# Minibinder variants against UPF0122 protein NE646_08690

The starting design was a 68-residue minibinder with two helices joined by a loop. Its target was the UPF0122 protein NE646_08690 from Eubacteriales, and the modelling could not say reliably how it sat on that protein. All structures and binding effects described here were computed, and none was measured in a laboratory.

Target sequence: MSKNLEIALLCDFYGELLTEKQRDCIVLYYDQDLSLGEIAENTGITRQGVRDSIKRGEATLLEMEEKLGLCRRYRQMYQGLERITQEAKNISLLNDNYNSSAEIERSVKAILETVKEIGE

Starting design: MSEEAKRRIEELREEKDRDGEEIEAELRAKGKSDMEILEALLMNGFFSKMAIRKIMRRAKEAEEAAAQ

Predicted complex (target, then binder):
């Protein structure tokens, strides 16, 4: 299932590089969980045409991610924001447990607000 | 979906197109490669899609709350 989620996410980054048919088939298959037969019925093309469109679209998405890595960089950014959040919360807990400094707490709140703004 | 949500979505799509033209012109003036420009345009499209999804999600939640 994580493989299916990854292809749908790649389409968010690279979907404009696909033909409309390829993009529609991939979204219906990976994001909407339709079968090849259901996609064929909805799009008016053959089941084989649906499978071919998905395979070509997948190849394009994977090739572009290999070259550009936009999805990987986006995920790394969010992992970094999560780590920053946890460290700031740890600092707040340490501050509360020893000699509560208003300056330290204000800095923690500023860090957490900045992380929230970036993650929007 | 409400007319206001539809209008906001259209504004975001138009903003994406305008931003894309500006991004391309700026990066070409700086001597960036075609691949670097393509990368920036793809990221612009991704963020526009994210904004549209937020609007659609909020509209769905509002409809569900009104139905309850």
């Amino acid at each position: 299932m994580s493989k299916n989620l990854e292809i749908a996410l790649l389409c968010d980054f690279y979907g404009e590089l696909l033909t409309e048919k390829q993009r529609d088939c991939i979204v219906l298959y990976y994001d909407q969980d339709l079968s090849l037969g259901e996609i064929a019925e909805n799009t008016g093309i053959t089941r084989q045409g649906v499978r071919d469109s998905i395979k070509r679209g997948e190849a394009t998405l994977l090739e572009m991610e290999e070259k550009l890595g936009l999805c990987r960089r986006y995920r790394q950014m969010y992992q970094g924001l999560e780590r920053i959040t946890q460290e700031a919360k740890n600092i707040s807990l340490l501050n509360d447990n020893y000699n509560s400094s208003a300056e330290i707490e204000r800095s923690v709140k500023a860090i957490l607000e900045t992380v929230k703004e970036i993650g929007e | 979906m409400s007319e206001e949500a539809k209008r906001r979505i259209e504004e975001l799509r138009e903003e994406k197109d305008r931003d894309g033209e500006e991004i391309e012109a700026e990066l070409r003036a700086k001597g960036k490669s075609d691949m670097e420009i393509l990368e920036a345009l793809l990221m612009n499209g991704f963020f526009s899609k994210m904004a549209i999804r937020k609007i659609m999600r909020r509209a769905k939640e509002a409809e569900e709350a009104a139905a309850q």

Each design was made from the best design so far and compared with it.

## The second helix and the end of the first

The first mutation was G45R, in the binder's second helix. Without a reliable starting pose, no contacts could be assigned to Gly45. Predicted binding was improved, and this became the best design so far. Arg45 lay against target Glu16 and formed a salt bridge with it. The charge pair, or arginine's greater helix propensity, may have helped in this particular sequence.

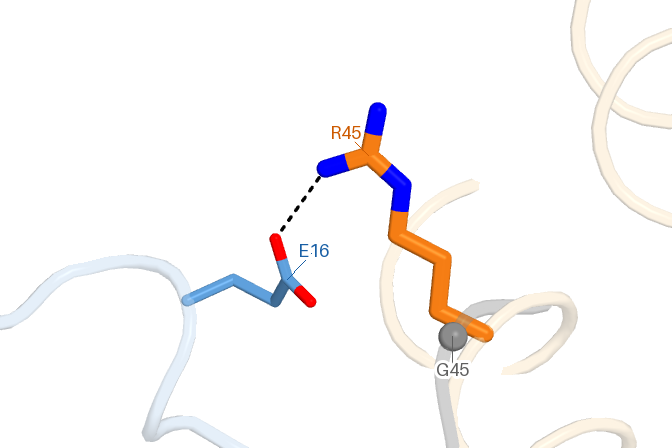
G45R beside target Glu16, with the old residue in gray, the new one in orange and the target in blue. The close-ups each come from a single predicted structure, whose polar contacts are dashed; a bond that most other predictions lack is treated as absent in the text.

K30L replaced a lysine in the binder's first helix that had no lasting contact with the target. Predicted binding was essentially unchanged, and Lys30 was retained. Leucine did not engage the target either, which probably explains why trading a charge for a hydrophobic group mattered so little.

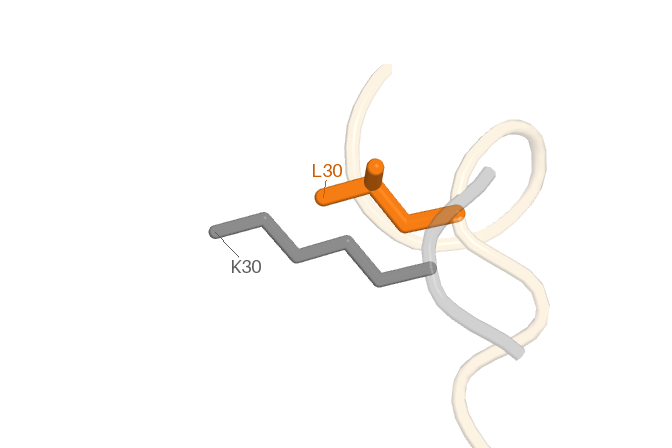
K30L, with no target residue near enough to be drawn.

## Facing target Phe13, Tyr14 and Leu70

M43W changed a second-helix methionine that rested on target Phe13 and Leu70. The modelled interaction got stronger, and the mutation was carried forward with G45R. Trp43 kept those partners and also reached target Tyr74. Its broad, rigid ring probably covered this largely aromatic surface more fully than the slender methionine had.

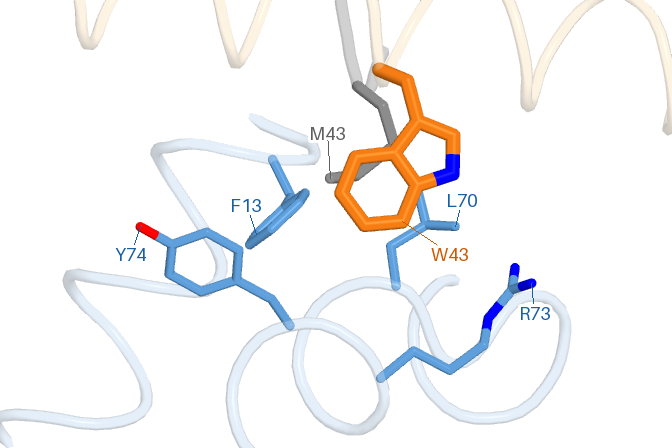
M43W with target Phe13, Leu70, Arg73 and Tyr74.

Next to it, L42P replaced a leucine that sat against target Tyr14 and Leu70. Predicted affinity fell sharply, so Leu42 stayed. The variant could no longer be placed reliably on the target. Proline lacks the backbone NH needed for helical hydrogen bonding, so it probably distorted the binding helix as well as removing the leucine's packing.

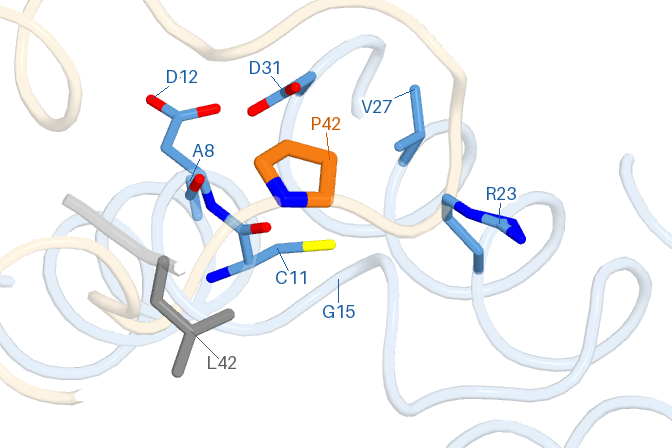
L42P laid onto the earlier design's pose, with target Ala8, Cys11, Asp12, Gly15, Arg23, Val27 and Asp31.

F46L altered the binder phenylalanine that touched target Asp12, Phe13 and Tyr74. The design was far inferior by the score and was set aside. Leu46 reached the same residues, but binder Trp43 lost its contact with target Phe13. The phenyl ring may have both filled its own site and supported the placement of the nearby tryptophan.

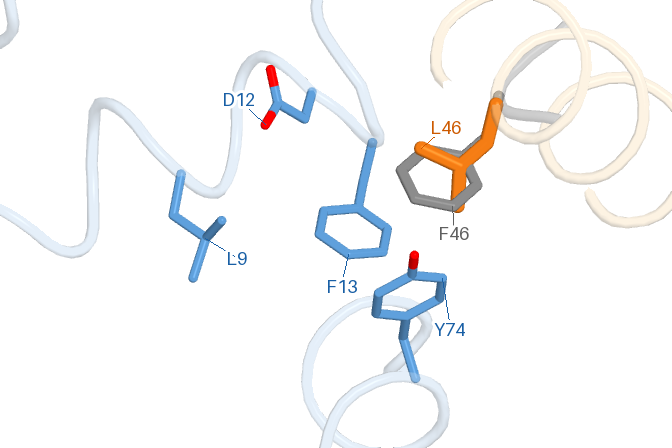
F46L among target Leu9, Asp12, Phe13 and Tyr74.

## Around target Arg73 and Tyr74

E39A removed a second-helix glutamate that leaned on target Leu70 and formed a salt bridge with target Arg73. Predicted affinity stayed about level, and the mutation was not adopted from this design. Ala39 met target Leu68, while binder Trp43, Phe46 and Phe47 gained packing against target Arg73, Leu9 and Tyr74, respectively. The added packing may have offset the lost charge pair.

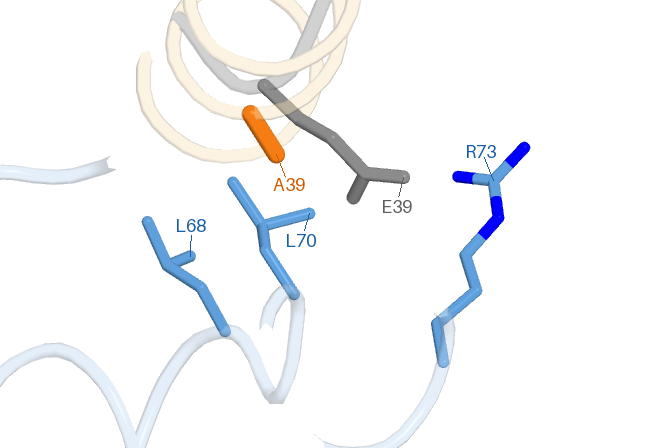
E39A near target Leu68, Leu70 and Arg73.

F47M exchanged a second-helix ring that only grazed target Tyr74. The modelled interaction was about as strong as before, and Phe47 remained. Met47 found no consistent partner. Binder Trp43, Phe46 and Lys54 gained packing against target Arg73, Leu9 and Glu120, respectively, while binder Glu39 lost its salt bridge to Arg73 and binder Met50 left target Asp12. These shifts may have roughly cancelled.

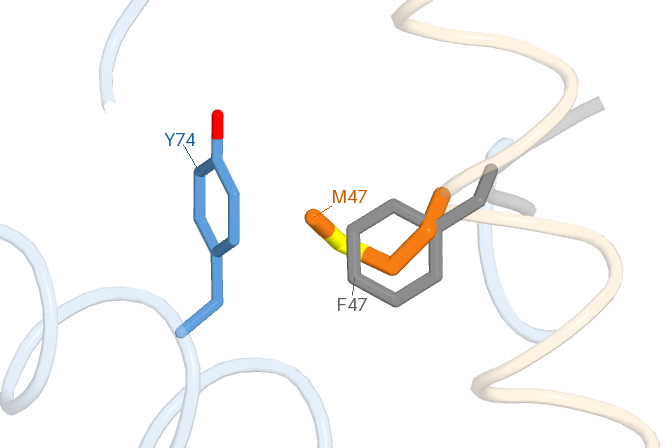
F47M beside target Tyr74.

W43K put lysine in place of the tryptophan spanning target Phe13, Leu70 and Tyr74. Predicted binding was greatly reduced, and Trp43 was kept. No dependable binding arrangement emerged. A flexible, charged side chain was presumably a poor match for a hydrophobic patch that had accepted methionine and favored tryptophan.

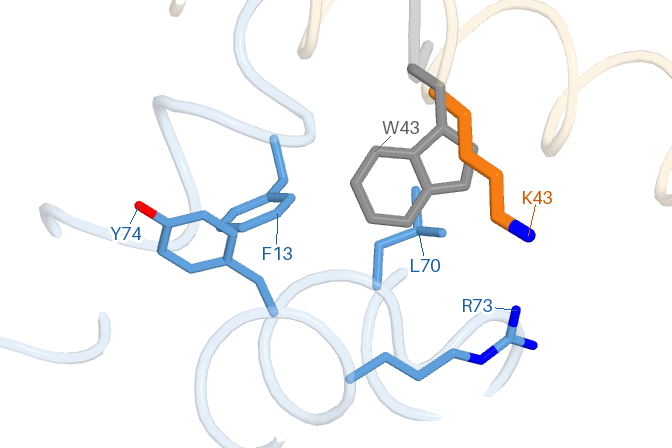
W43K with target Phe13, Leu70, Arg73 and Tyr74.

F46I returned to the binder ring lying against target Asp12, Phe13 and Tyr74. The modelled interaction got much weaker, and the mutation was dropped. Ile46 touched only Phe13. Binder Trp43 lost target Phe13 and binder Met50 lost target Asp12, although binder Lys54 gained packing against target Glu120. Like leucine, isoleucine seemed unable to stand in for a flat aromatic ring.

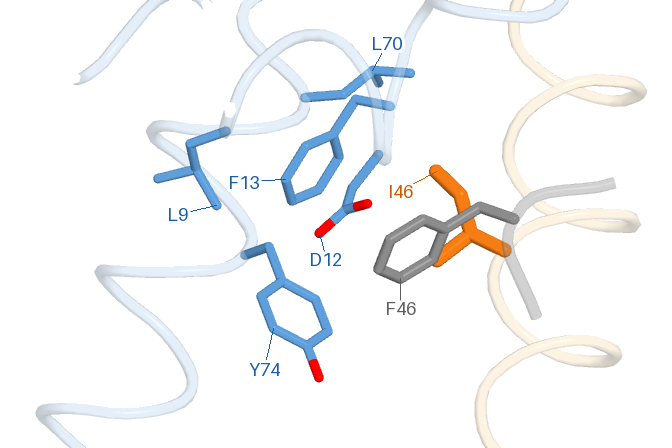
F46I among target Leu9, Asp12, Phe13, Leu70 and Tyr74.

## The acidic rim and the hydrophobic center

K54R changed a lysine farther along the second helix that formed a salt bridge with Glu120, the target's last residue. Predicted binding was effectively unchanged, so Lys54 stayed. Arg54 kept the salt bridge, lay against Glu120 and hydrogen-bonded to its backbone. Extra contacts with a chain end, which is often mobile and exposed to water, may have been worth little.

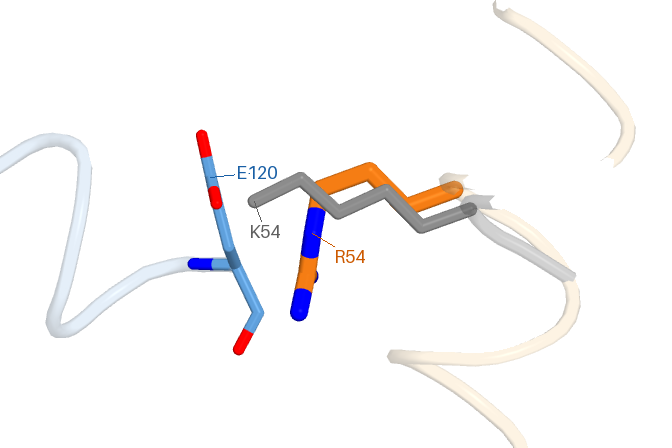
K54R beside target Glu120.

L42V shortened the binder leucine that contacted target Tyr14 and Leu70. Predicted affinity fell, and leucine was retained. Val42 still touched both residues and added target Phe13, so the contacts alone did not explain the loss. Valine's shorter reach and lower helix propensity were possible causes, and would fit a milder penalty than proline's.

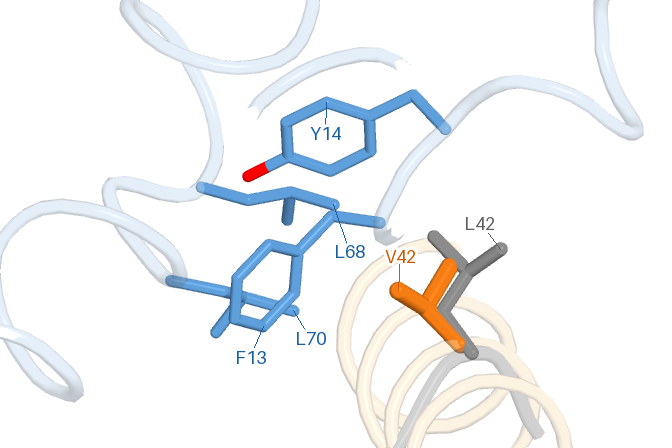
L42V with target Phe13, Tyr14, Leu68 and Leu70.

F46M substituted methionine for the phenylalanine that met target Asp12, Phe13 and Tyr74. By the score, this design was far inferior to the best design so far, and it was discarded. Its position on the target was uncertain. Together with the leucine and isoleucine results, this suggested that the site needed the size and shape of the ring as well as hydrophobicity.

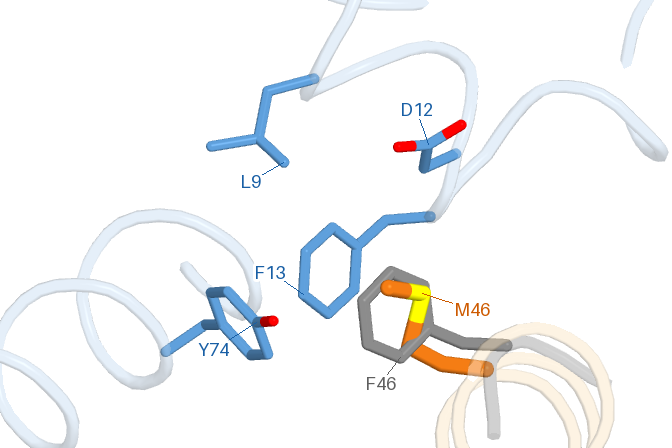
F46M among target Leu9, Asp12, Phe13 and Tyr74.

K49R replaced a second-helix lysine that hydrogen-bonded to the backbone of target Asp12. Predicted binding was reduced, and Lys49 was kept. Arg49 preserved the hydrogen bond and added a salt bridge with target Glu16, so the contacts offered no clear reason. The bulkier guanidinium group may simply have fitted less well.

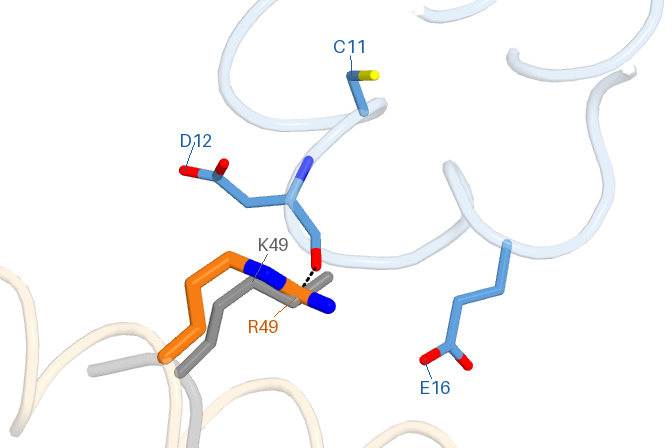
K49R near target Cys11, Asp12 and Glu16.

## Across the binding face

E39A+R45G+I55V combined three second-helix mutations. Glu39 had touched target Leu70 and paired with target Arg73, Arg45 had lain against target Glu16 in a salt bridge, and Ile55 had made no regular target contact. Predicted affinity rose, and this became the best design so far, with all three mutations carried forward.

Ala39 rested on target Leu68, while Gly45 and Val55 had no persistent partners. Binder Trp43, Phe46 and Phe47 again gained packing against target Arg73, Leu9 and Tyr74. That packing may have contributed, but E39A alone had produced it without a clear benefit, so no single mutation could take the credit. The Arg45 salt bridge was evidently dispensable in this sequence, which now included Trp43.

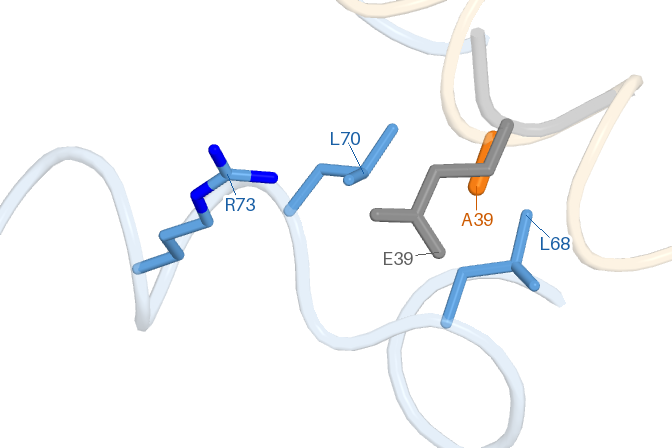
E39A, one of the combined mutations, with target Leu68, Leu70 and Arg73.

K16E+K32A+M50K spanned the binder's first helix, loop and second helix. Binder Lys16 had formed a salt bridge with target Glu16, Lys32 had lacked a stable target contact, and Met50 had rested on target Asp12. The modelled interaction got weaker, and none of the mutations was kept.

The binder's new Glu16 sat close to the like-charged target Glu16. Lys50 only brushed target Tyr74, Gly119 and Glu120, and binder Arg53 lost its salt bridge to target Asp12. Repulsion and the lost contacts at Asp12 were both plausible causes, but this design could not separate them.

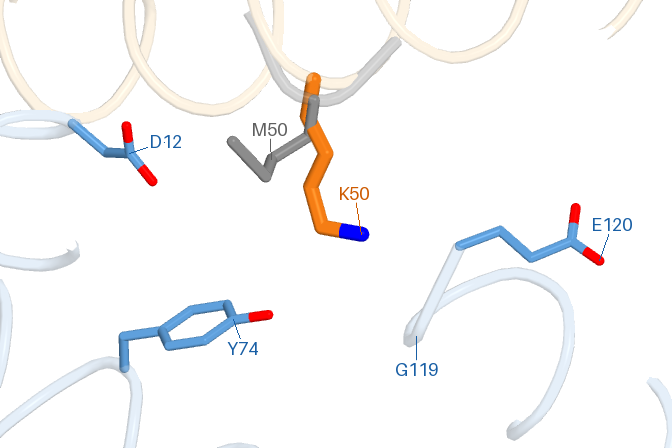
M50K with target Asp12, Tyr74, Gly119 and Glu120.

W43F+F46M+R53N altered three residues along the second helix. Trp43 had covered target Phe13, Leu70, Arg73 and Tyr74; Phe46 had contacted target Leu9, Asp12, Phe13 and Tyr74; and Arg53 had paired with target Asp12. Predicted affinity fell steeply, and the design was rejected. No trustworthy pose remained from which to read new contacts. F46M had caused a large loss on its own and might have sufficed here, leaving the effects of W43F and R53N unresolved.

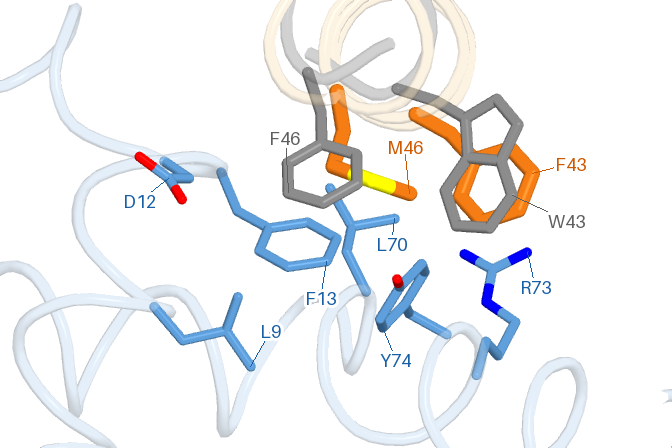
F46M and W43F with target Leu9, Asp12, Phe13, Leu70, Arg73 and Tyr74.

## The whole interface

The best design overall came from E39A+R45G+I55V. Because position 45 had returned to glycine, it differed from the start by E39A+M43W+I55V. It was far superior to the start by the score, and its interface was predicted with confidence.

Final design: MSEEAKRRIEELREEKDRDGEEIEAELRAKGKSDMEILAALLWNGFFSKMAIRKVMRRAKEAEEAAAQ

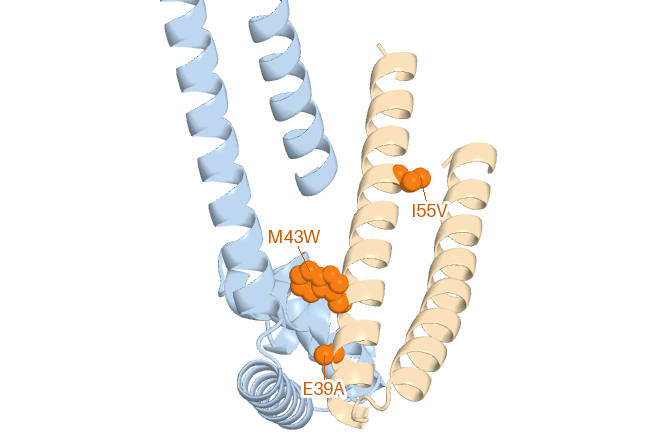
The final complex, with the target in pale blue, the binder in pale orange and side chains that differ from the start as orange spheres.

The predictions favored a binder that laid a hydrophobic helical face across the target's helices. Three binder positions carried the center: leucine at 42 against target Tyr14 and Leu70, tryptophan at 43 across target Phe13, Leu70, Arg73 and Tyr74, and phenylalanine at 46 against target Leu9, Asp12, Phe13 and Tyr74. At the edges, binder Met35 and Ala39 met target Leu68, and binder Phe47 met target Tyr74 and Met77. Positions 39 and 47 tolerated the alternatives tried.

Around that center, the favored design faced the target's acidic residues mainly with basic side chains. Binder Lys16 paired with target Glu16, binder Lys49 and Arg53 joined the nonpolar Met50 around target Asp12, and either lysine or arginine served at 54 near target Glu120. The predictions argued against proline or valine at 42, lysine at 43, nonaromatic replacements at 46 and arginine at 49. Less certainly, since they were tested only in combination, they also disfavored an acid at binder position 16 and lysine at 50.